A tyrosine, offering both an aromatic ring and a hydroxyl group, stands out on the largely helical binding site of the target, a DUF4325 domain-containing protein from Bacteroidales. The binder set against it is a 92-residue minibinder.

Target sequence: MKQVVLNNILTAKSYPEAGTEFGMILQNAIEDKDTVQIDMLGVEAIPTMFMTTSLGYIMSKYGVDSLKKTMIFKNITKVQIERIGKYINDYAEVYNIK

Starting binder: SLKRAVKQAAKTLDKLEKDVNAELKELAKVGNPDDDTLEFIAFLKGLLVLVDKHQNLIKKGKAKPEHVTKVEMLATGFPIQKPLHDNKMAKQ

Backbone model:
């Protein structure tokens, strides 16, 4: 299991650049058949710019199920779960029709 | 090879820049944009900053394999986000 403190990525770079960095971490974990524990401590906002260049990219390349299996959250709030879940569902509704 | 991949990345960045600028032109016509529209504009402007950064790396001969991967990630940003935005606007 790989580990990430998400706020360290979010505060170091612009949101689209932070997204490409987190997307790379997720991609490497998927390719290694591993998971990522994502510590949400200190995270206030999860902008669309961040989610599209990370989660959106991963779903487009590996599928929604691969993204969901790879991410294990720690210290996540209900509001954050709902925001991430809504983004994933909106993507699935538009791109990944079951 | 890396040289071929970098040349393709440069073409990808040029197309992305053109498509994003065309969308920003259309968005500039929106009077009194709502928060969702402002967020989408900010996203597109953020993409252009990164396009410029990677175009400069390529022009300087400093592009590495990791930059080619990041260009791939950036290139999916607009095709992913525009339909999501348009669908959200259609539901309002």
């Amino acid at each position: 299991m790989k580990q990430v403190v998400l706020n360290n990525i979010l505060t170091a770079k612009s949101y689209p650049e932070a997204g490409t960095e987190f997307g790379m971490i997720l991609q490497n974990a998927i390719e290694d058949k591993d998971t990522v524990q994502i510590d949400m401590l200190g995270v206030e906002a999860i902008p669309t710019m961040f989610m599209t260049t990370s989660l959106g990219y991963i779903m487009s390349k590996y599928g929604v199920d691969s993204l969901k299996k790879t991410m294990i959250f720690k210290n996540i709030t209900k509001v954050q779960i709902e925001r991430i879940g809504k983004y994933i569902n909106d993507y699935a509704e538009v791109y990944n029709i079951k | 090879s890396l040289k071929r991949a970098v040349k393709q990345a440069a073409k990808t960045l040029d197309k992305l820049e053109k498509d994003v600028n065309a969308e920003l032109k259309e968005l500039a016509k929106v009077g009194n944009p709502d928060d969702d529209t402002l967020e989408f504009i900010a996203f597109l402007k953020g993409l252009l900053v990164l396009v410029d950064k990677h175009q400069n790396l390529i022009k300087k001969g400093k592009a590495k394999p990791e930059h080619v991967t990041k260009v791939e990630m950036l290139a999916t940003g607009f095709p992913i986000q525009k339909p999501l935005h348009d669908n959200k606007m259609a539901k309002q």

The tyrosine is target Y57, and it meets the binder's third helix, which runs from target T20 and M24 across to Y87 and V94. The binder's second helix covers target P16, E17 and M49. Each mutant is compared with the parent sequence, meaning the best design up to that point. All structures and outcomes are computed predictions, not laboratory measurements.

## Q55→R and N87→H

According to the prediction, the mutant with Q55→R and N87→H binds the target better than the parent sequence. On the third helix, N87 rests against target V94, whereas the larger histidine also reaches E93. Position 55, on the second helix, makes no lasting contact in either form. The histidine is a plausible contributor, but neither substitution is tested alone. Both are carried forward.

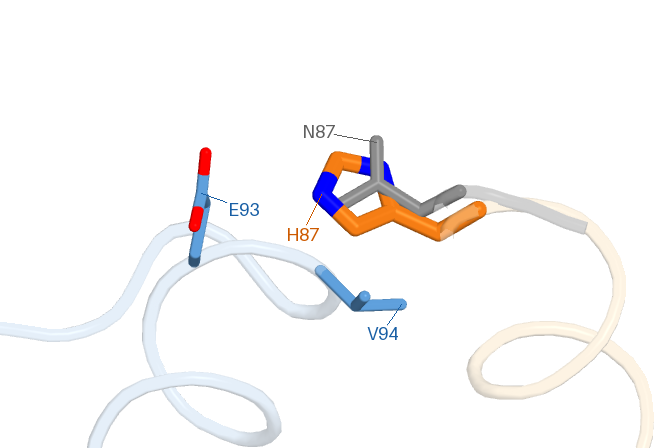
N87→H beside target E93 and V94, with the old side chain in gray, the new one in orange and target residues in blue. Throughout, dashed lines are the polar contacts of just the one model drawn; the description keeps to bonds found in a majority of the models.

## L50→R

Introducing L50→R into the binder sharply decreases its predicted affinity. Like the leucine, this second-helix arginine lies against target P16 and E17, and it adds a salt bridge to E17. Elsewhere, however, binder F43 loses target T53, and binder E72 loses its salt bridge to target K61. A long, charged side chain may disturb the fit that leucine allows. Leucine stays.

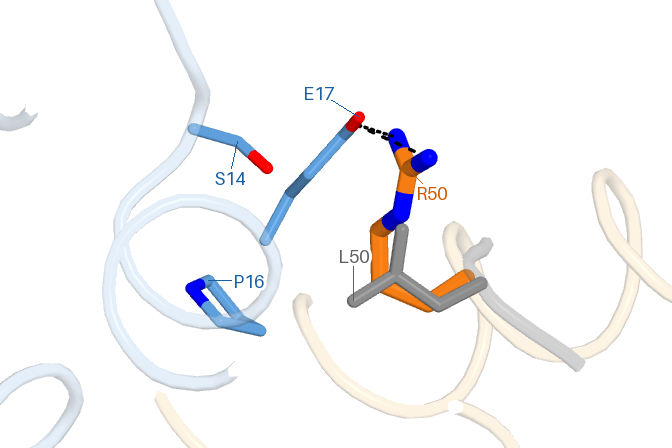
L50→R with target S14, P16 and E17.

## M73→T

Should M73→T be adopted, the target is expected to be held far more weakly. From the third helix, methionine spreads across target T20, G23, M24 and Y57. Threonine keeps only T20 and Y57, and neighbouring binder L74 loses T20. The short, polar side chain probably leaves this patch underfilled, and the substitution is dropped.

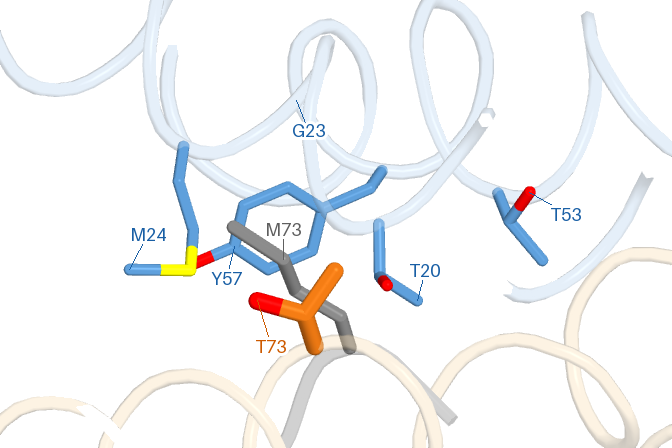
M73→T among target T20, G23, M24, T53 and Y57.

## Q81→Y

Carrying Q81→Y, the binder is greatly improved in predicted binding. The third-helix glutamine touches target T52 and hydrogen-bonds to it. Tyrosine gives up that bond but covers T48 and M49 as well as T52. Its broad ring appears to suit these methyl-bearing side chains, outweighing losses that include the backbone hydrogen bond from binder I80 to target Y95. This mutant becomes the parent sequence.

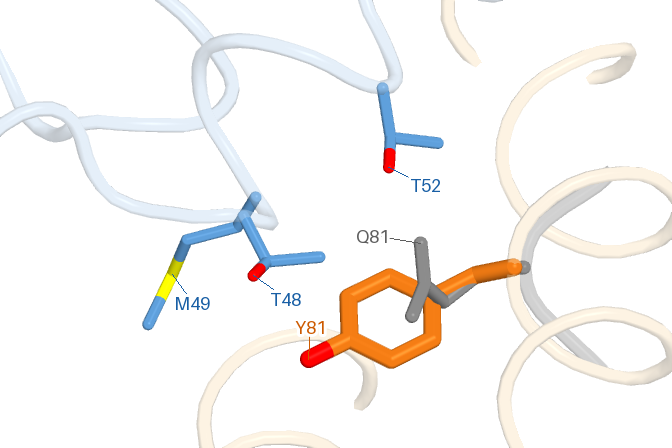
Q81→Y with target T48, M49 and T52.

## E39→V and E72→K

The mutant combining E39→V and E72→K is predicted to bind much like the parent sequence. On the second helix, position 39 trades a hydrogen bond to the backbone of target T48 for nonpolar contact with M49. On the third, position 72 loses its hydrogen bond to target Y57 and only grazes that residue. The effects may be small or may cancel, and neither substitution is kept.

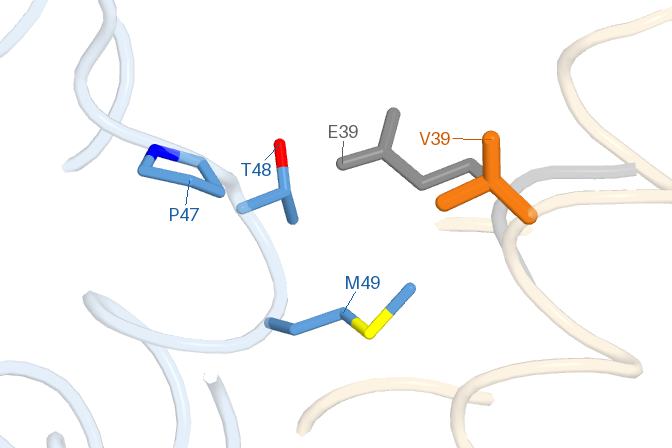
E39→V near target P47, T48 and M49.

## K53→R

Introducing K53→R leaves the computed affinity essentially unchanged. Both side chains form a salt bridge from the second helix to target E17, which probably explains their equivalence. Arginine avoids the lysine's close approach to the like-charged target K13, without evident benefit. Lysine remains.

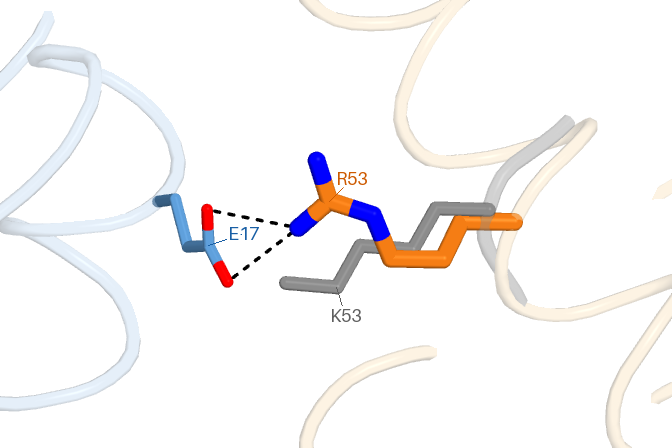
K53→R beside target E17.

## E39→D

With E39→D, the target is expected to be held about as tightly. The shorter aspartate loses the hydrogen bond to the backbone of target T48 and merely brushes M49, suggesting that this bond contributes little. The parent sequence stands.

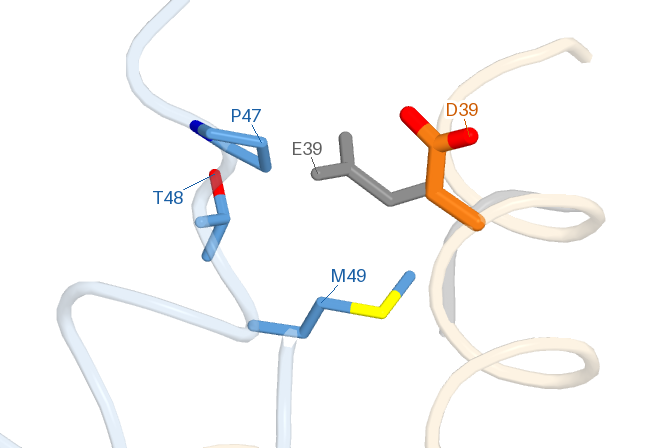
E39→D near target P47, T48 and M49.

## E72→D

Carrying E72→D, the binder is effectively unchanged in modelled binding. Despite its shorter reach, aspartate preserves both the negative charge and the hydrogen bond to target Y57. It is not carried forward.

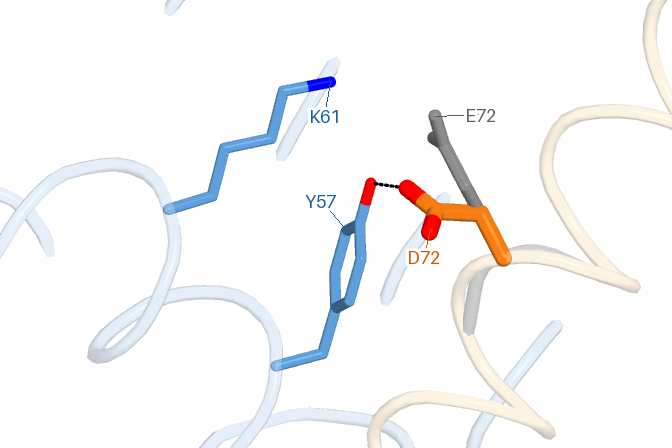
E72→D with target Y57 and K61.

## L84→M

According to the prediction, the L84→M mutant binds about as well as the parent sequence. Either residue, late in the third helix, nestles against target Y87, D90, Y91 and V94. The more flexible methionine finds no new partner, and leucine is retained.

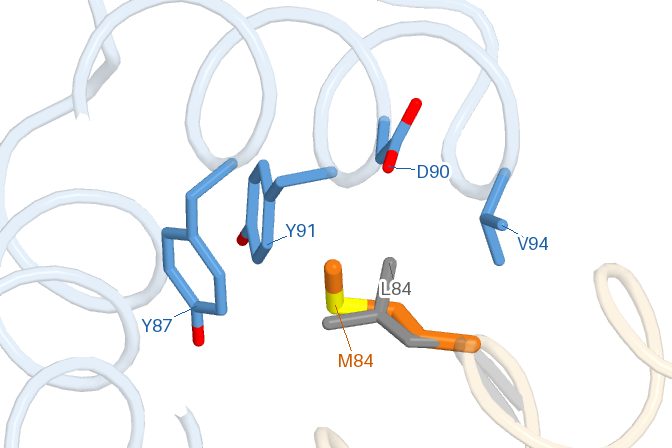
L84→M among target Y87, D90, Y91 and V94.

## T69→I

Introducing T69→I makes no appreciable difference to predicted affinity. Both side chains lean on target M24 from early in the third helix, so a more hydrophobic partner for that methionine seems to add little. Threonine stays.

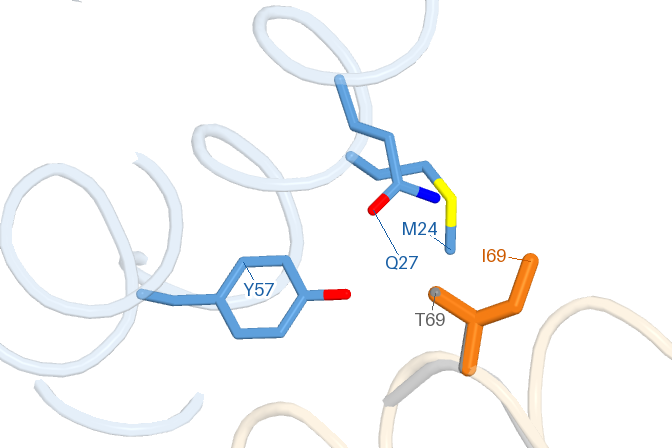
T69→I with target M24, Q27 and Y57.

## P83→A

With P83→A in place, the target is expected to be held more tightly. Proline only skims target V94, and alanine is similarly marginal against V94 and Y95, but binder H87, a turn away, gains a hydrogen bond to target E93. Replacing proline restores a backbone NH and may let the third helix settle more favorably. The substitution joins the parent sequence.

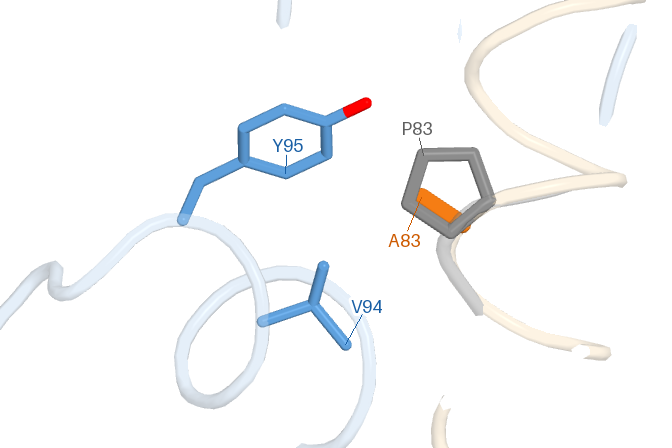
P83→A near target V94 and Y95.

## K91→H

Carrying K91→H, the binder matches the parent sequence in predicted binding. The lysine, at the end of the third helix, forms a salt bridge with target E93, whereas histidine has no persistent partner. That terminal charge pair therefore appears dispensable. The substitution is not adopted.

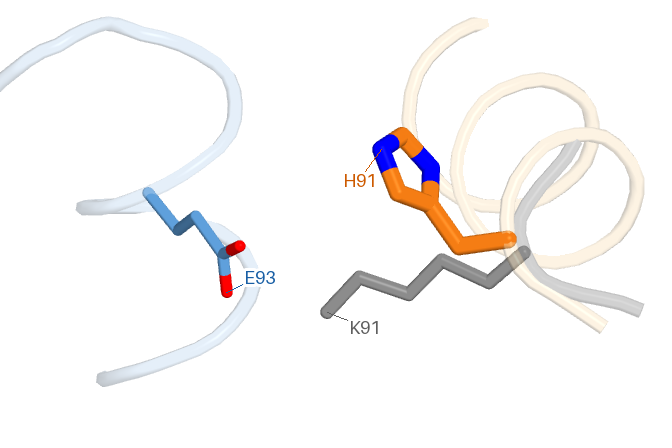
K91→H with target E93.

## E72→V

The E72→V mutant is computed to bind much as the parent sequence does. In the current parent, the glutamate makes only glancing contact with target Y57, as does valine. An acid seems unnecessary here, although glutamate is retained.

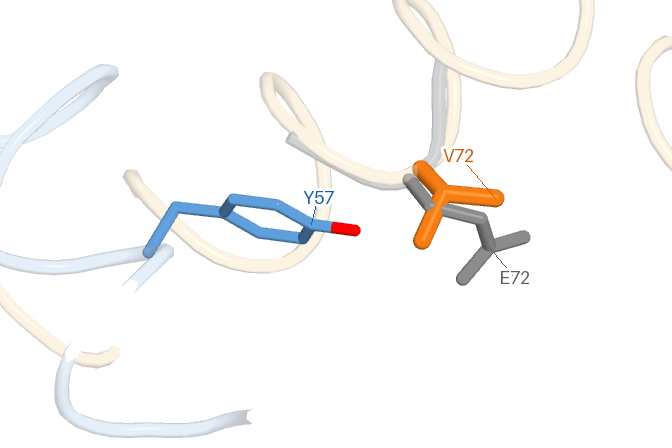
E72→V beside target Y57.

## E66→G

Introducing E66→G leaves the modelled affinity about where it was. This early third-helix position scarcely reaches target M24 with or without a side chain, consistent with a peripheral role. The glycine is not kept.

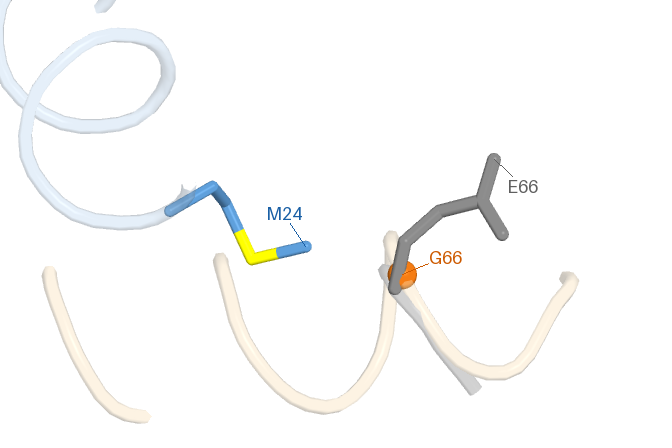
E66→G near target M24.

## L74→K

Should L74→K be adopted, the target is predicted to be held much more weakly. The third-helix leucine sits against target T20, while lysine makes no stable target contact and the binder docks differently. A charge in this nonpolar position may disrupt the packing that supports the original arrangement. Leucine stays.

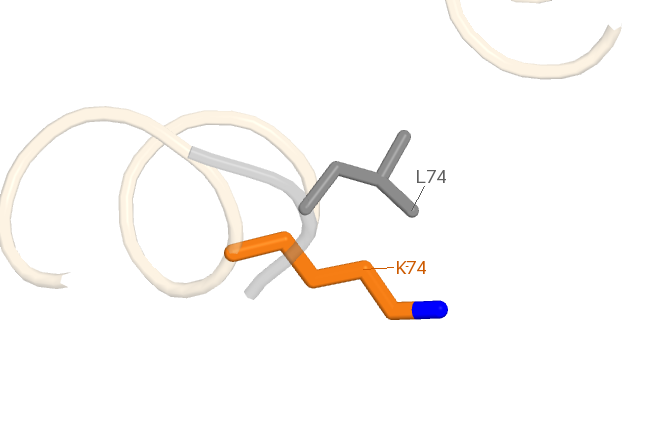
L74→K, with the parent binder superimposed on the mutant's pose and no target residue near enough to draw.

## L74→M

Carrying L74→M, the binder is essentially unchanged in predicted binding. Methionine has only a faint contact with target T20, against which leucine rests. Set beside the lysine result, this suggests that nonpolar character matters more than that particular contact. The parent sequence is kept.

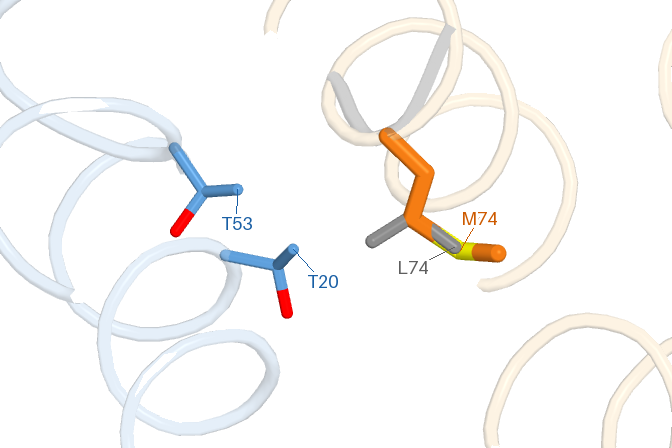
L74→M with target T20 and T53.

## L84→I

According to the prediction, the L84→I mutant binds comparably to the parent sequence. Leucine here contacts target Y87, D90 and V94, while isoleucine meets Y87 and Y91. As with methionine, the patch seems to accept a different hydrophobic shape of similar size. Leucine remains.

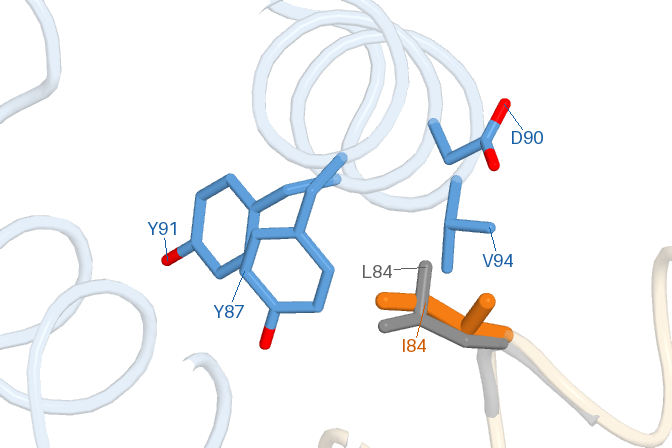
L84→I among target Y87, D90, Y91 and V94.

## E39→Y

Introducing E39→Y has little effect on computed affinity. Glutamate now lies at the fringe of target P47, T48 and M49, and tyrosine just grazes M49. The ring apparently finds little surface to cover from this position, and it is not adopted.

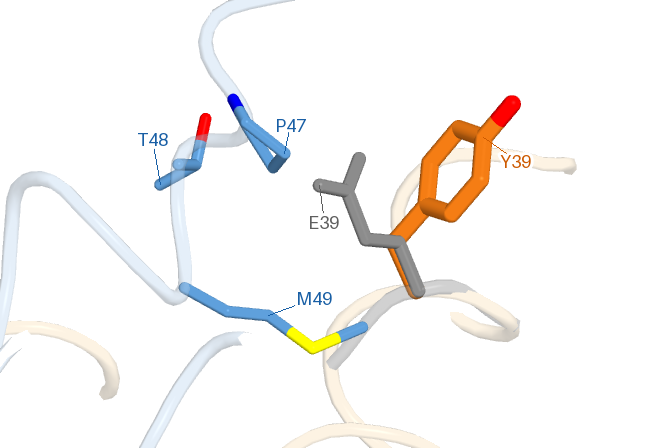
E39→Y near target P47, T48 and M49.

## M73→L

With M73→L, the target is expected to be held about equally tightly. Leucine loses target M24 but keeps T20, G23 and Y57, while binder E72 gains a hydrogen bond to target Y57 and a salt bridge to K61. Threonine also loses M24, so leucine's better showing may reflect its nonpolar bulk over G23, perhaps helped by E72. Methionine is retained.

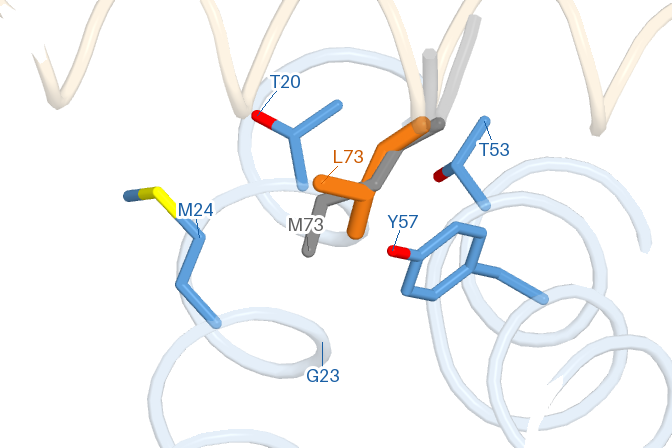
M73→L among target T20, G23, M24, T53 and Y57.

## What the predictions favor

The best design overall carries Q55→R, Q81→Y, P83→A and N87→H. It is predicted to bind far better than the starting binder, with a confidently modelled interface.

Final binder: SLKRAVKQAAKTLDKLEKDVNAELKELAKVGNPDDDTLEFIAFLKGLLVLVDKHRNLIKKGKAKPEHVTKVEMLATGFPIYKALHDHKMAKQ

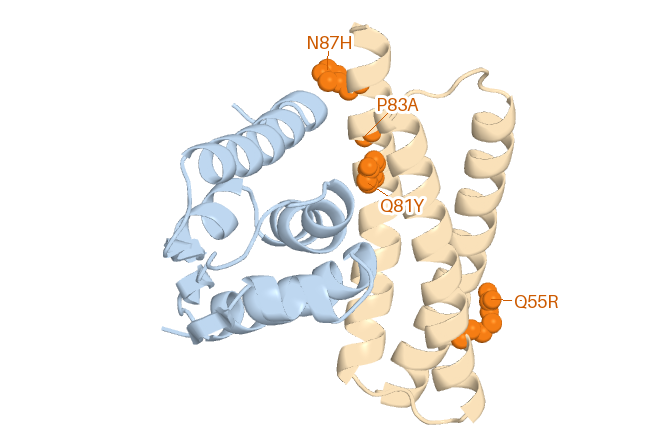
The whole final complex, with the target in pale blue, the binder in pale orange and side chains that differ from the start as orange spheres.

The predictions favor a largely hydrophobic face on the binder's third helix. It has tyrosine at 81 over target T48, M49 and T52, methionine or leucine at 73 and 74 near target T20, and leucine, isoleucine or methionine at 84 against target Y87. Alanine is preferred to proline at 83. Binder H87 engages target E93 and V94, although its benefit is seen only together with R55. On the second helix, leucine is favored over arginine at 50, and either lysine or arginine at 53 pairs with target E17. Binder F43, K70, T76 and I80 also line the interface, but their preferences are untested.

The substitutions to avoid are those that put a positive charge at 50 or 74, or a small polar residue at 73. By contrast, the changes tried at 39, 66, 69, 72 and 91 hardly alter predicted binding, which suggests that this target responds more to well-fitted nonpolar surface than to polar contacts at the rim.